Side-chain replacements in a minibinder against a universal stress protein

The target is a universal stress protein from Bacillota.

Target sequence: MYSHILVAVDGSDNAFRAAQEAIKIAKLSQTSMVEIVYVVNVEKVKNELLRAGSPETMELARQRKIAPVEQALTAAQVSFQTTILKGTPGPEIVRYANEKQVDLVVIGSRGLNRFQEMVLGSVSHKVMKRVQCPALVVK

Starting binder sequence: SSLYEIAKQIVELYKAERLKAGKRPKITFLEVPDKDEPGGILYVIKADKPDGSAVFLPVSKEVFERLKNQ

The predicted pose of the binder on its target:
Amino acid sequence: MYSHILVAVDGSDNAFRAAQEAIKIAKLSQTSMVEIVYVVNVEKVKNELLRAGSPETMELARQRKIAPVEQALTAAQVSFQTTILKGTPGPEIVRYANEKQVDLVVIGSRGLNRFQEMVLGSVSHKVMKRVQCPALVVK
Amino acid sequence: SSLYEIAKQIVELYKAERLKAGKRPKITFLEVPDKDEPGGILYVIKADKPDGSAVFLPVSKEVFERLKNQ
């Protein structure tokens, strides 16, 4: 049923909860892979490098954001891979999911919490409208 | 399988989760104005979890109406 599930990760608690829901779904049906996607935001990369002091330290900080999700998938005995993309997170997630014909996209509700009455989070809103497969938004 | 069957399977997962916790299933069908398109509607299925949090499943109008009318 769900042979390719994409989980978008940004290091937030919301993204971790999204990964936990993805695990439930992967175990419900016959599953082959969960793909963790982390988007390096090209509009923020200069500031990330300045704060980190080197490309190597910046990469380590990114790995610390991804590691809890990888550990959860390993503990659940769910097959996975991790892919780093570069771009604007919302559009890039949509492009990749559609190009790879992903069966399900699972994302956190970080923008939704902040947009409750004001703004539908730009990342989740673009994913919801533009991805060709089902999307699950997790609060 | 069809997008309808995928959505139905996800809805049933969350219904079962609440039943196992001794609670009635809580599925809400939301029609949300699309801020990007005047007059447009987003069709969203909200599934409550036992702990009071929720997941949101945007779907096509066709899938929305089929699940709502069951």

All structures and outcomes described here were computed, and none was measured in an experiment.

The first trial made the replacement Y14R in the starting binder, which served as the reference (the best design so far). Due to Y14R, the predicted interaction was severely undermined. Tyr14, in the binder's first helix, had rested against target Glu21 and hydrogen-bonded to it. Arginine might seem a natural partner for glutamate, but the variant could not be placed reliably on the target, leaving no new contacts to interpret.

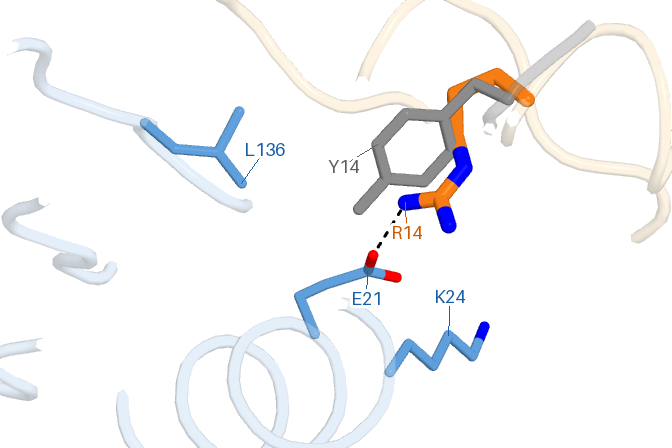
Y14R with target Glu21, Lys24 and Leu136, showing the old side chain in gray, the new one in orange and target residues in blue. The close-ups each come from a single predicted structure, whose polar contacts are dashed; the text counts only contacts that most of the models share.

D36P had little consequence for predicted complex formation. Asp36, in a binder loop, had leaned on target His125, which proline only grazed, while binder Leu42 gained a contact with target Met128. The aspartate appeared dispensable, and the reference stayed as it was.

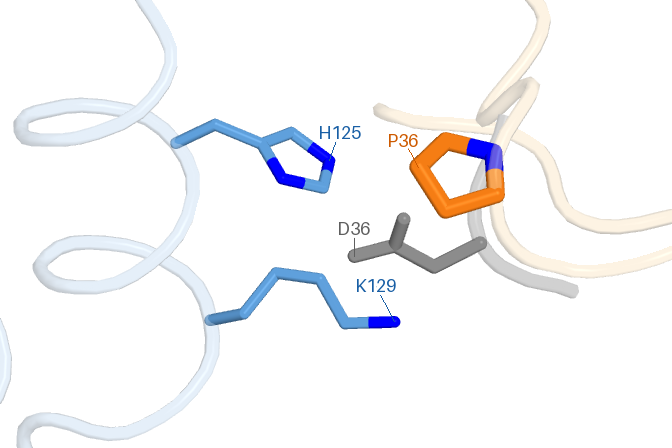
D36P with target His125 and Lys129.

With L57Y, the binder was predicted to end up binding worse. Leu57, in the binder's third strand, had sat against target Leu136. Tyrosine kept that contact and also reached target Pro134 and Ala135. Touching more of the target did not help, possibly because a rigid, bulky ring fitted poorly beside the target's strand.

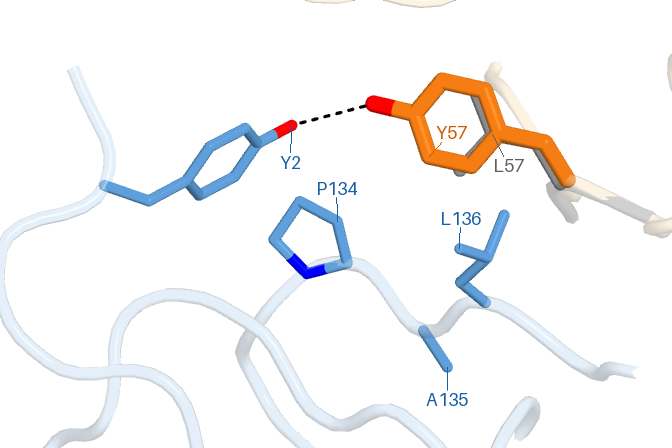
L57Y with target Tyr2, Pro134, Ala135 and Leu136.

The L13H variant looked like a worse binder than the reference in the predictions. Both leucine and histidine at this first-helix position touched target Leu28, so that contact did not explain the loss. Among other shifts, binder Glu17 came close to the like-charged target Glu21, though this was not shown to be the cause.

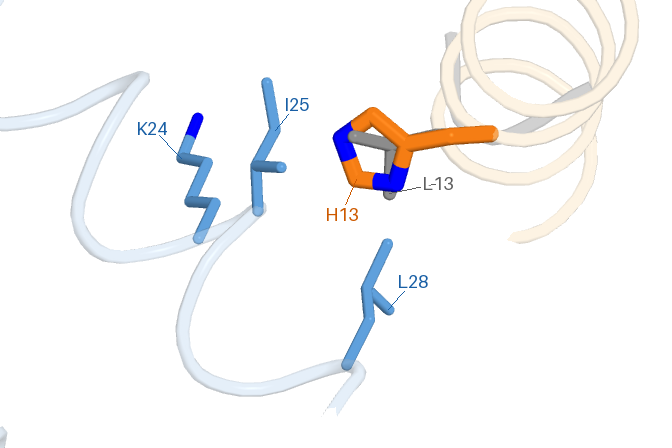
L13H with target Lys24, Ile25 and Leu28.

D34L left the modelled interaction essentially undisturbed. Binder loop residue Asp34 had formed a hydrogen bond to target His125 and a salt bridge to target Lys129. Leucine lost both and only brushed His125. Polar contacts on a loop often compete with water, which may be why these were worth so little.

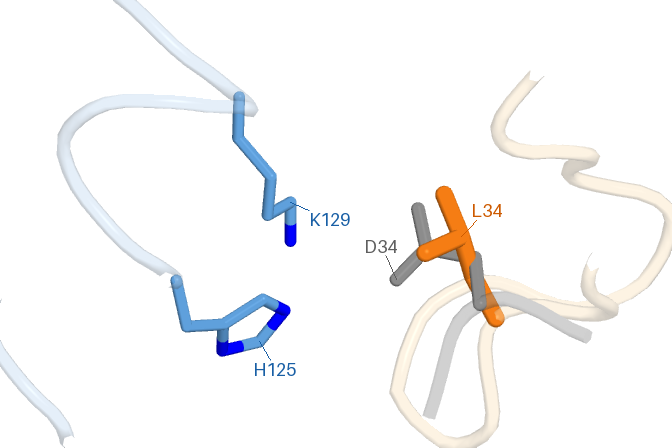
D34L with target His125 and Lys129.

For V55L, the predicted consequence for complex formation was a loss. Val55, in the binder's third strand, had nestled against target Leu136 and Val138. Leucine retained both and extended to target Glu21. The longer side chain may have crowded that glutamate, and leucine is also less inclined to form a strand than the beta-branched valine.

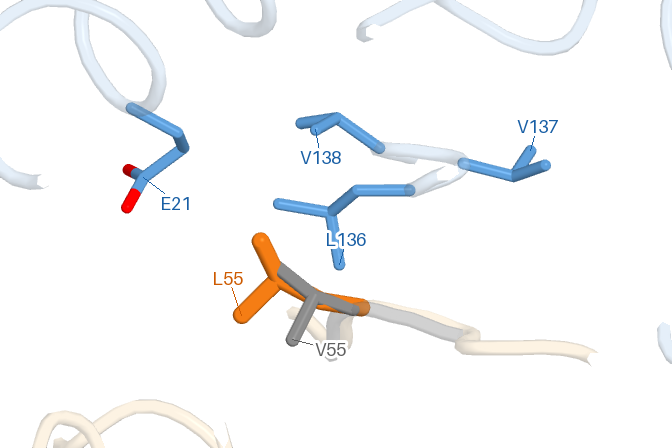
V55L with target Glu21, Leu136, Val137 and Val138.

As for Q9A, the binder was expected to bind about as well as before. Gln9, in the binder's first helix, had touched target Met1, whereas alanine made no lasting contact with the target. The glutamine apparently contributed little there.

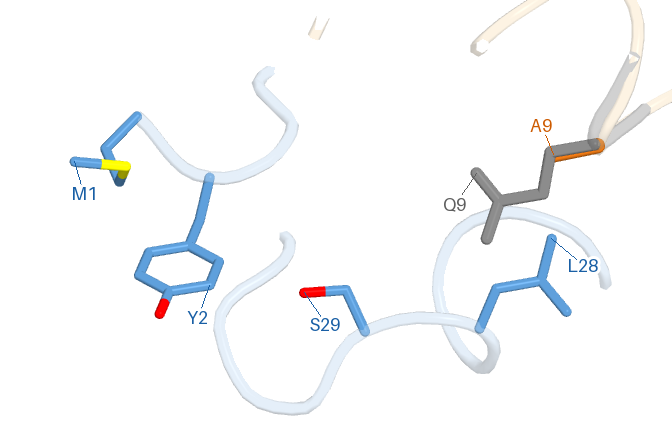
Q9A with target Met1, Tyr2, Leu28 and Ser29.

The L3E variant was predicted to be a better binder and became the new reference. Leu3, near the start of the binder's first helix, had lain against target Pro134, which glutamate hardly reached. Elsewhere, binder Asp36 gained a salt bridge to target Lys129, and binder Leu30 and Leu42 met target Phe115 and Met128, respectively. The benefit may have come from a small shift in how the binder sat, since the glutamate's own contacts did not account for it.

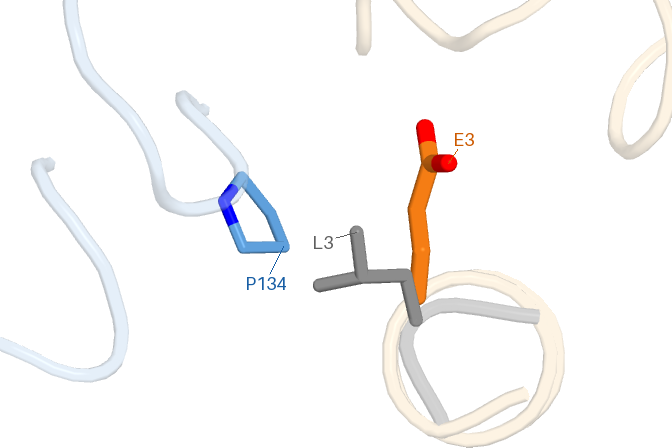
L3E with target Pro134.

Y14R was tried again, now on the reference carrying L3E, and the predicted interaction was greatly weakened. Binder Tyr14 had still been bonded to and resting on target Glu21, and the arginine variant again yielded no dependable bound structure. L3E did not make the swap tolerable.

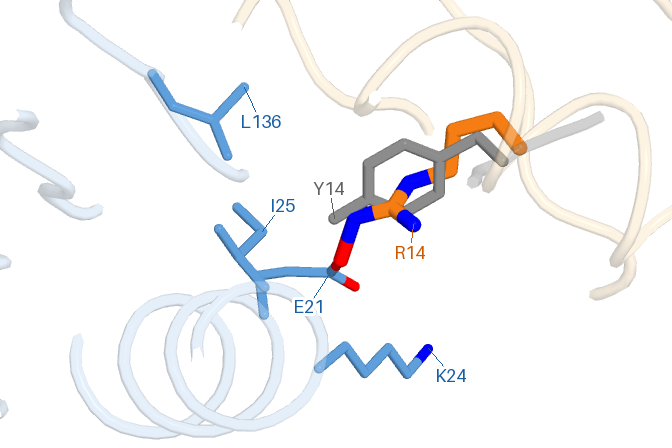
Y14R with target Glu21, Lys24, Ile25 and Leu136.

Q9I brought a gain in predicted complex formation and joined L3E in the reference. In the L3E design, binder Gln9 had touched and hydrogen-bonded to target Tyr2. Isoleucine gave up the bond but stayed against Tyr2, while binder Leu30 lost target Phe115. Since alanine had been neutral here, albeit in the starting design, the gain probably came from adding a substantial nonpolar surface more than from removing glutamine.

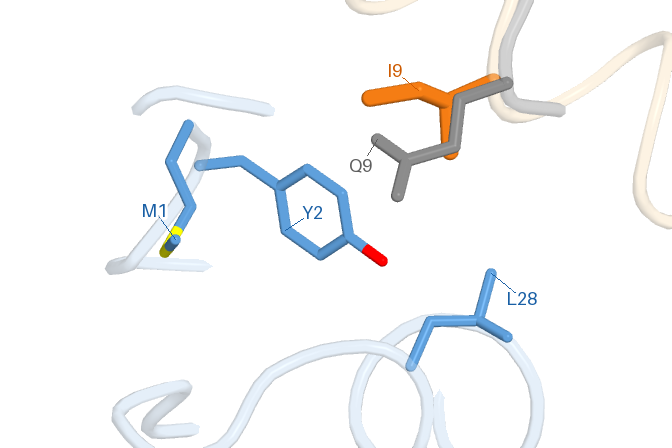
Q9I with target Met1, Tyr2 and Leu28.

With F56V, predicted binding ended up about where it had been. Phe56, in the binder's third strand, had contacted target Met118 and Lys139 and made a backbone hydrogen bond with target Val137. Valine touched target Val119 instead and preserved the bond, suggesting that strand pairing mattered more here than the aromatic ring.

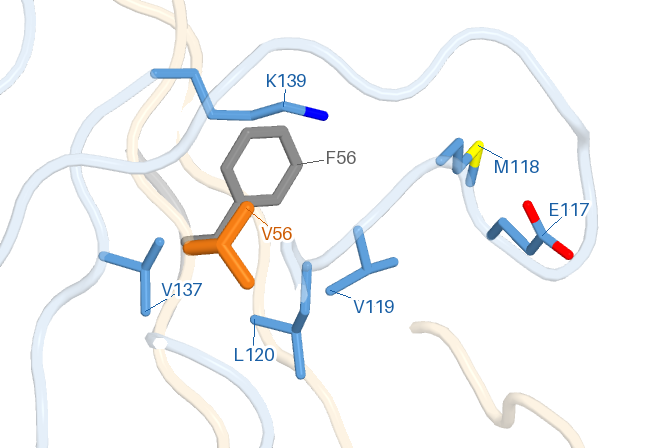
F56V with target Met118, Val119, Val137, Lys139 and neighbors.

The Y14E variant looked like a far worse binder than the reference in the modelling. It exchanged binder Tyr14's hydrogen bond and close fit with target Glu21 for a negative charge beside that same glutamate. Repulsion probably unsettled the helix, as binder Ile10 lost target Leu104 and binder Leu13 lost target Ile25.

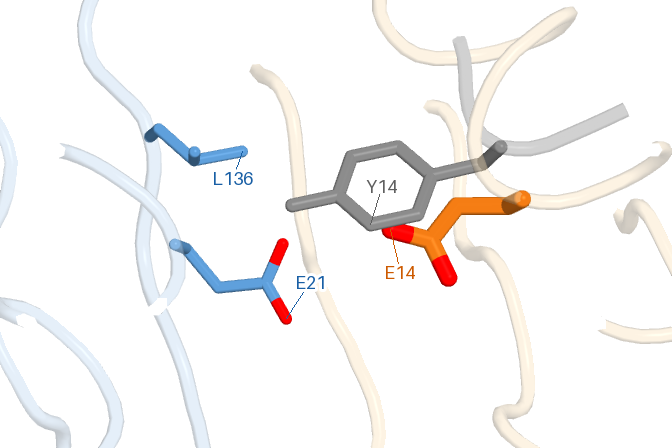
Y14E with target Glu21 and Leu136.

Due to Y14L, the computed interaction was badly undermined. Leucine scarcely reached target Glu21 and could not replace the tyrosine's hydrogen bond, and neighboring binder Leu13 came away from target Ile25 and Leu28. Positive, negative and aliphatic replacements had all fared much worse, suggesting that the site depended on tyrosine's ring, its hydroxyl or both.

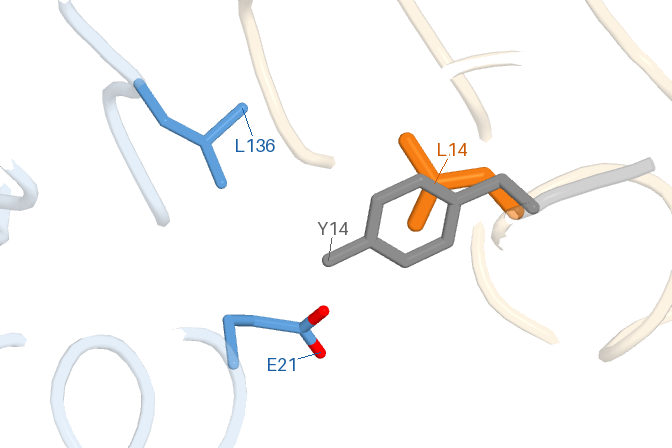
Y14L with target Glu21 and Leu136.

L57M made no real difference to predicted complex formation. Binder Leu57 had sat against target Leu136, while methionine only skimmed that residue and target Ala135. Taken with L57Y, this suggested that the position could tolerate a looser, flexible chain more easily than a large ring.

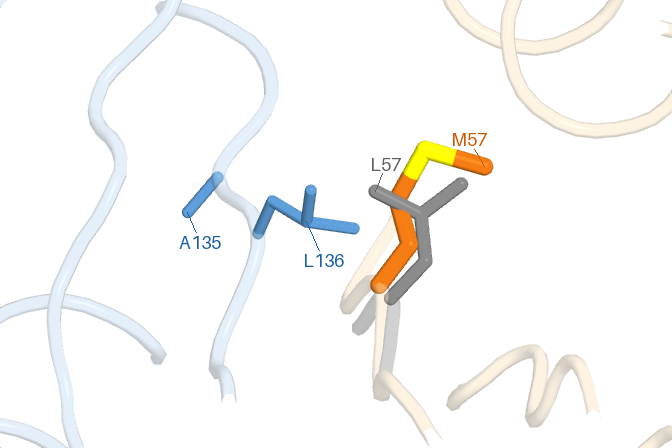
L57M with target Ala135 and Leu136.

As for F56I, the binder was predicted to bind about as well as before. Isoleucine lost the phenylalanine's contacts with target Met118 and Lys139 but kept the backbone hydrogen bond to target Val137. As with valine, a residue suited to a strand seemed to be enough.

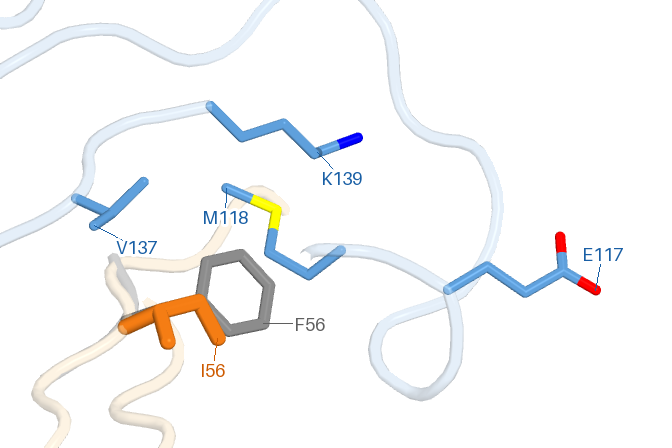
F56I with target Glu117, Met118, Val137 and Lys139.

The K49M variant was predicted to be a far worse binder than the reference. Lys49, in the binder's second strand, had lain against target Glu21 and formed a salt bridge with it, despite the nearby positive charge of target Lys24. Methionine, similar in shape but uncharged, still touched Glu21, making the missing salt bridge the likeliest cause. Binder Asp36 and Val44 also lost their packing against target His125 and Met118, respectively.

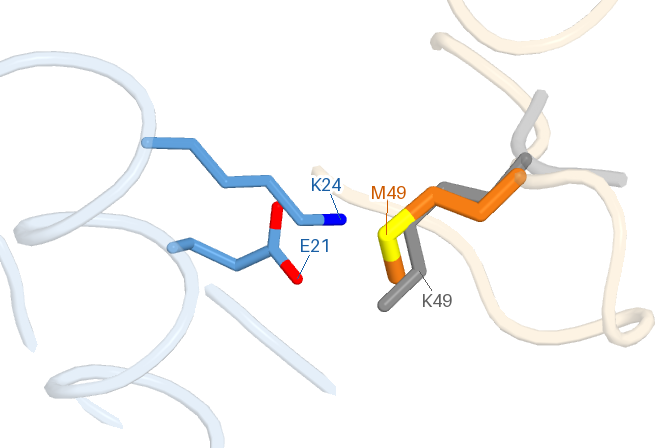
K49M with target Glu21 and Lys24.

D36L left the predicted interaction much as it was. In this reference, binder Asp36 had both touched and hydrogen-bonded to target His125. Leucine kept the contact without the bond, and binder Glu37 picked up a salt bridge to target Lys129. Together with D36P and D34L, this pointed to an adaptable loop.

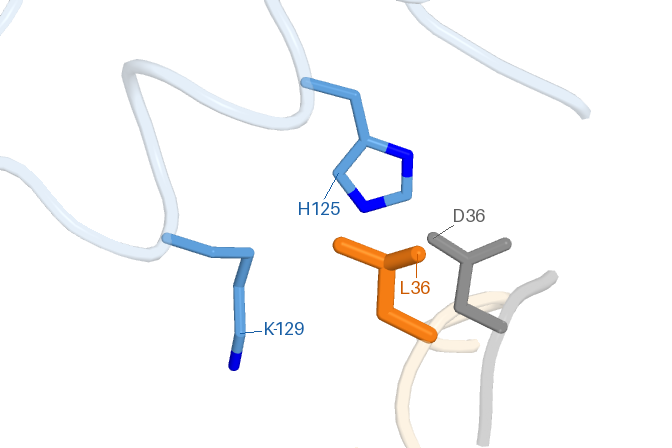
D36L with target His125 and Lys129.

For P58R, the predicted consequence for complex formation was a gain, and it was carried forward with L3E and Q9I. Pro58, in the binder's third strand, had rested on target Met128 and Ala135. Arginine stayed against Met128, hydrogen-bonded to the backbone of target Met128, Val131 and Cys133, and paired its own backbone with target Ala135.

Proline has no backbone NH to donate, so replacing it probably extended the strand pairing, while the guanidinium group could satisfy carbonyls around the end of a target helix. The trial did not separate these effects. Binder Ile9 also shifted from target Tyr2 to Leu28.

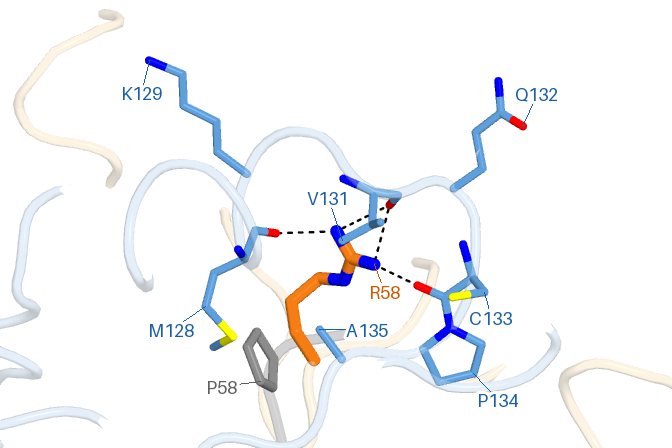
P58R with target Met128, Val131, Cys133, Ala135 and neighbors.

With L13E, the binder was expected to bind about as well as the reference, which was retained. Binder Leu13 had contacted target Lys24, Ile25 and Leu28, and glutamate kept Lys24 and Leu28. Its flexible chain and a charge compatible with the lysine may explain why it was tolerated where histidine was not, although no salt bridge appeared and the two trials used different references.

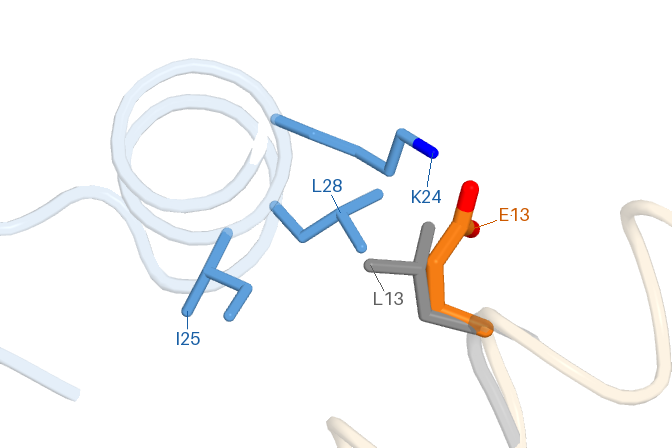
L13E with target Lys24, Ile25 and Leu28.

The best design overall was L3E+Q9I+P58R, which ranked far above the start in predicted binding and had a confidently modelled interface.

Final binder sequence: SSEYEIAKIIVELYKAERLKAGKRPKITFLEVPDKDEPGGILYVIKADKPDGSAVFLRVSKEVFERLKNQ

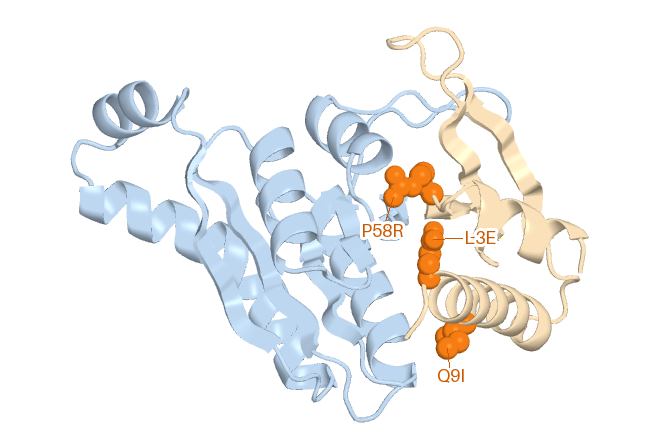
The whole final complex, with the target in pale blue, the binder in pale orange and the side chains that differ from the start as orange spheres.

Above all, the predictions favored a binder that satisfied target Glu21, with tyrosine at binder position 14 and a positively charged lysine at 49. They also favored pairing the binder's third strand with the target's Ala135 to Val138 stretch. That strand did best with a compact valine at 55, leucine or methionine at 57, and an arginine at 58 able to bond to the target's backbone. Position 56 accepted phenylalanine, valine or isoleucine, each of which kept the backbone bond.

On the binder's first helix, the predictions favored a sizeable nonpolar side chain, isoleucine, at 9, near the target's N-terminus and Leu28. Glutamate was preferred to leucine at 3 for less clear reasons, and either served at 13. Binder loop positions 34 and 36 tolerated the replacements tried.

What the predictions disfavored most was replacing binder Tyr14 or removing the charge of binder Lys49, followed by leucine at 55, tyrosine at 57 and histidine at 13.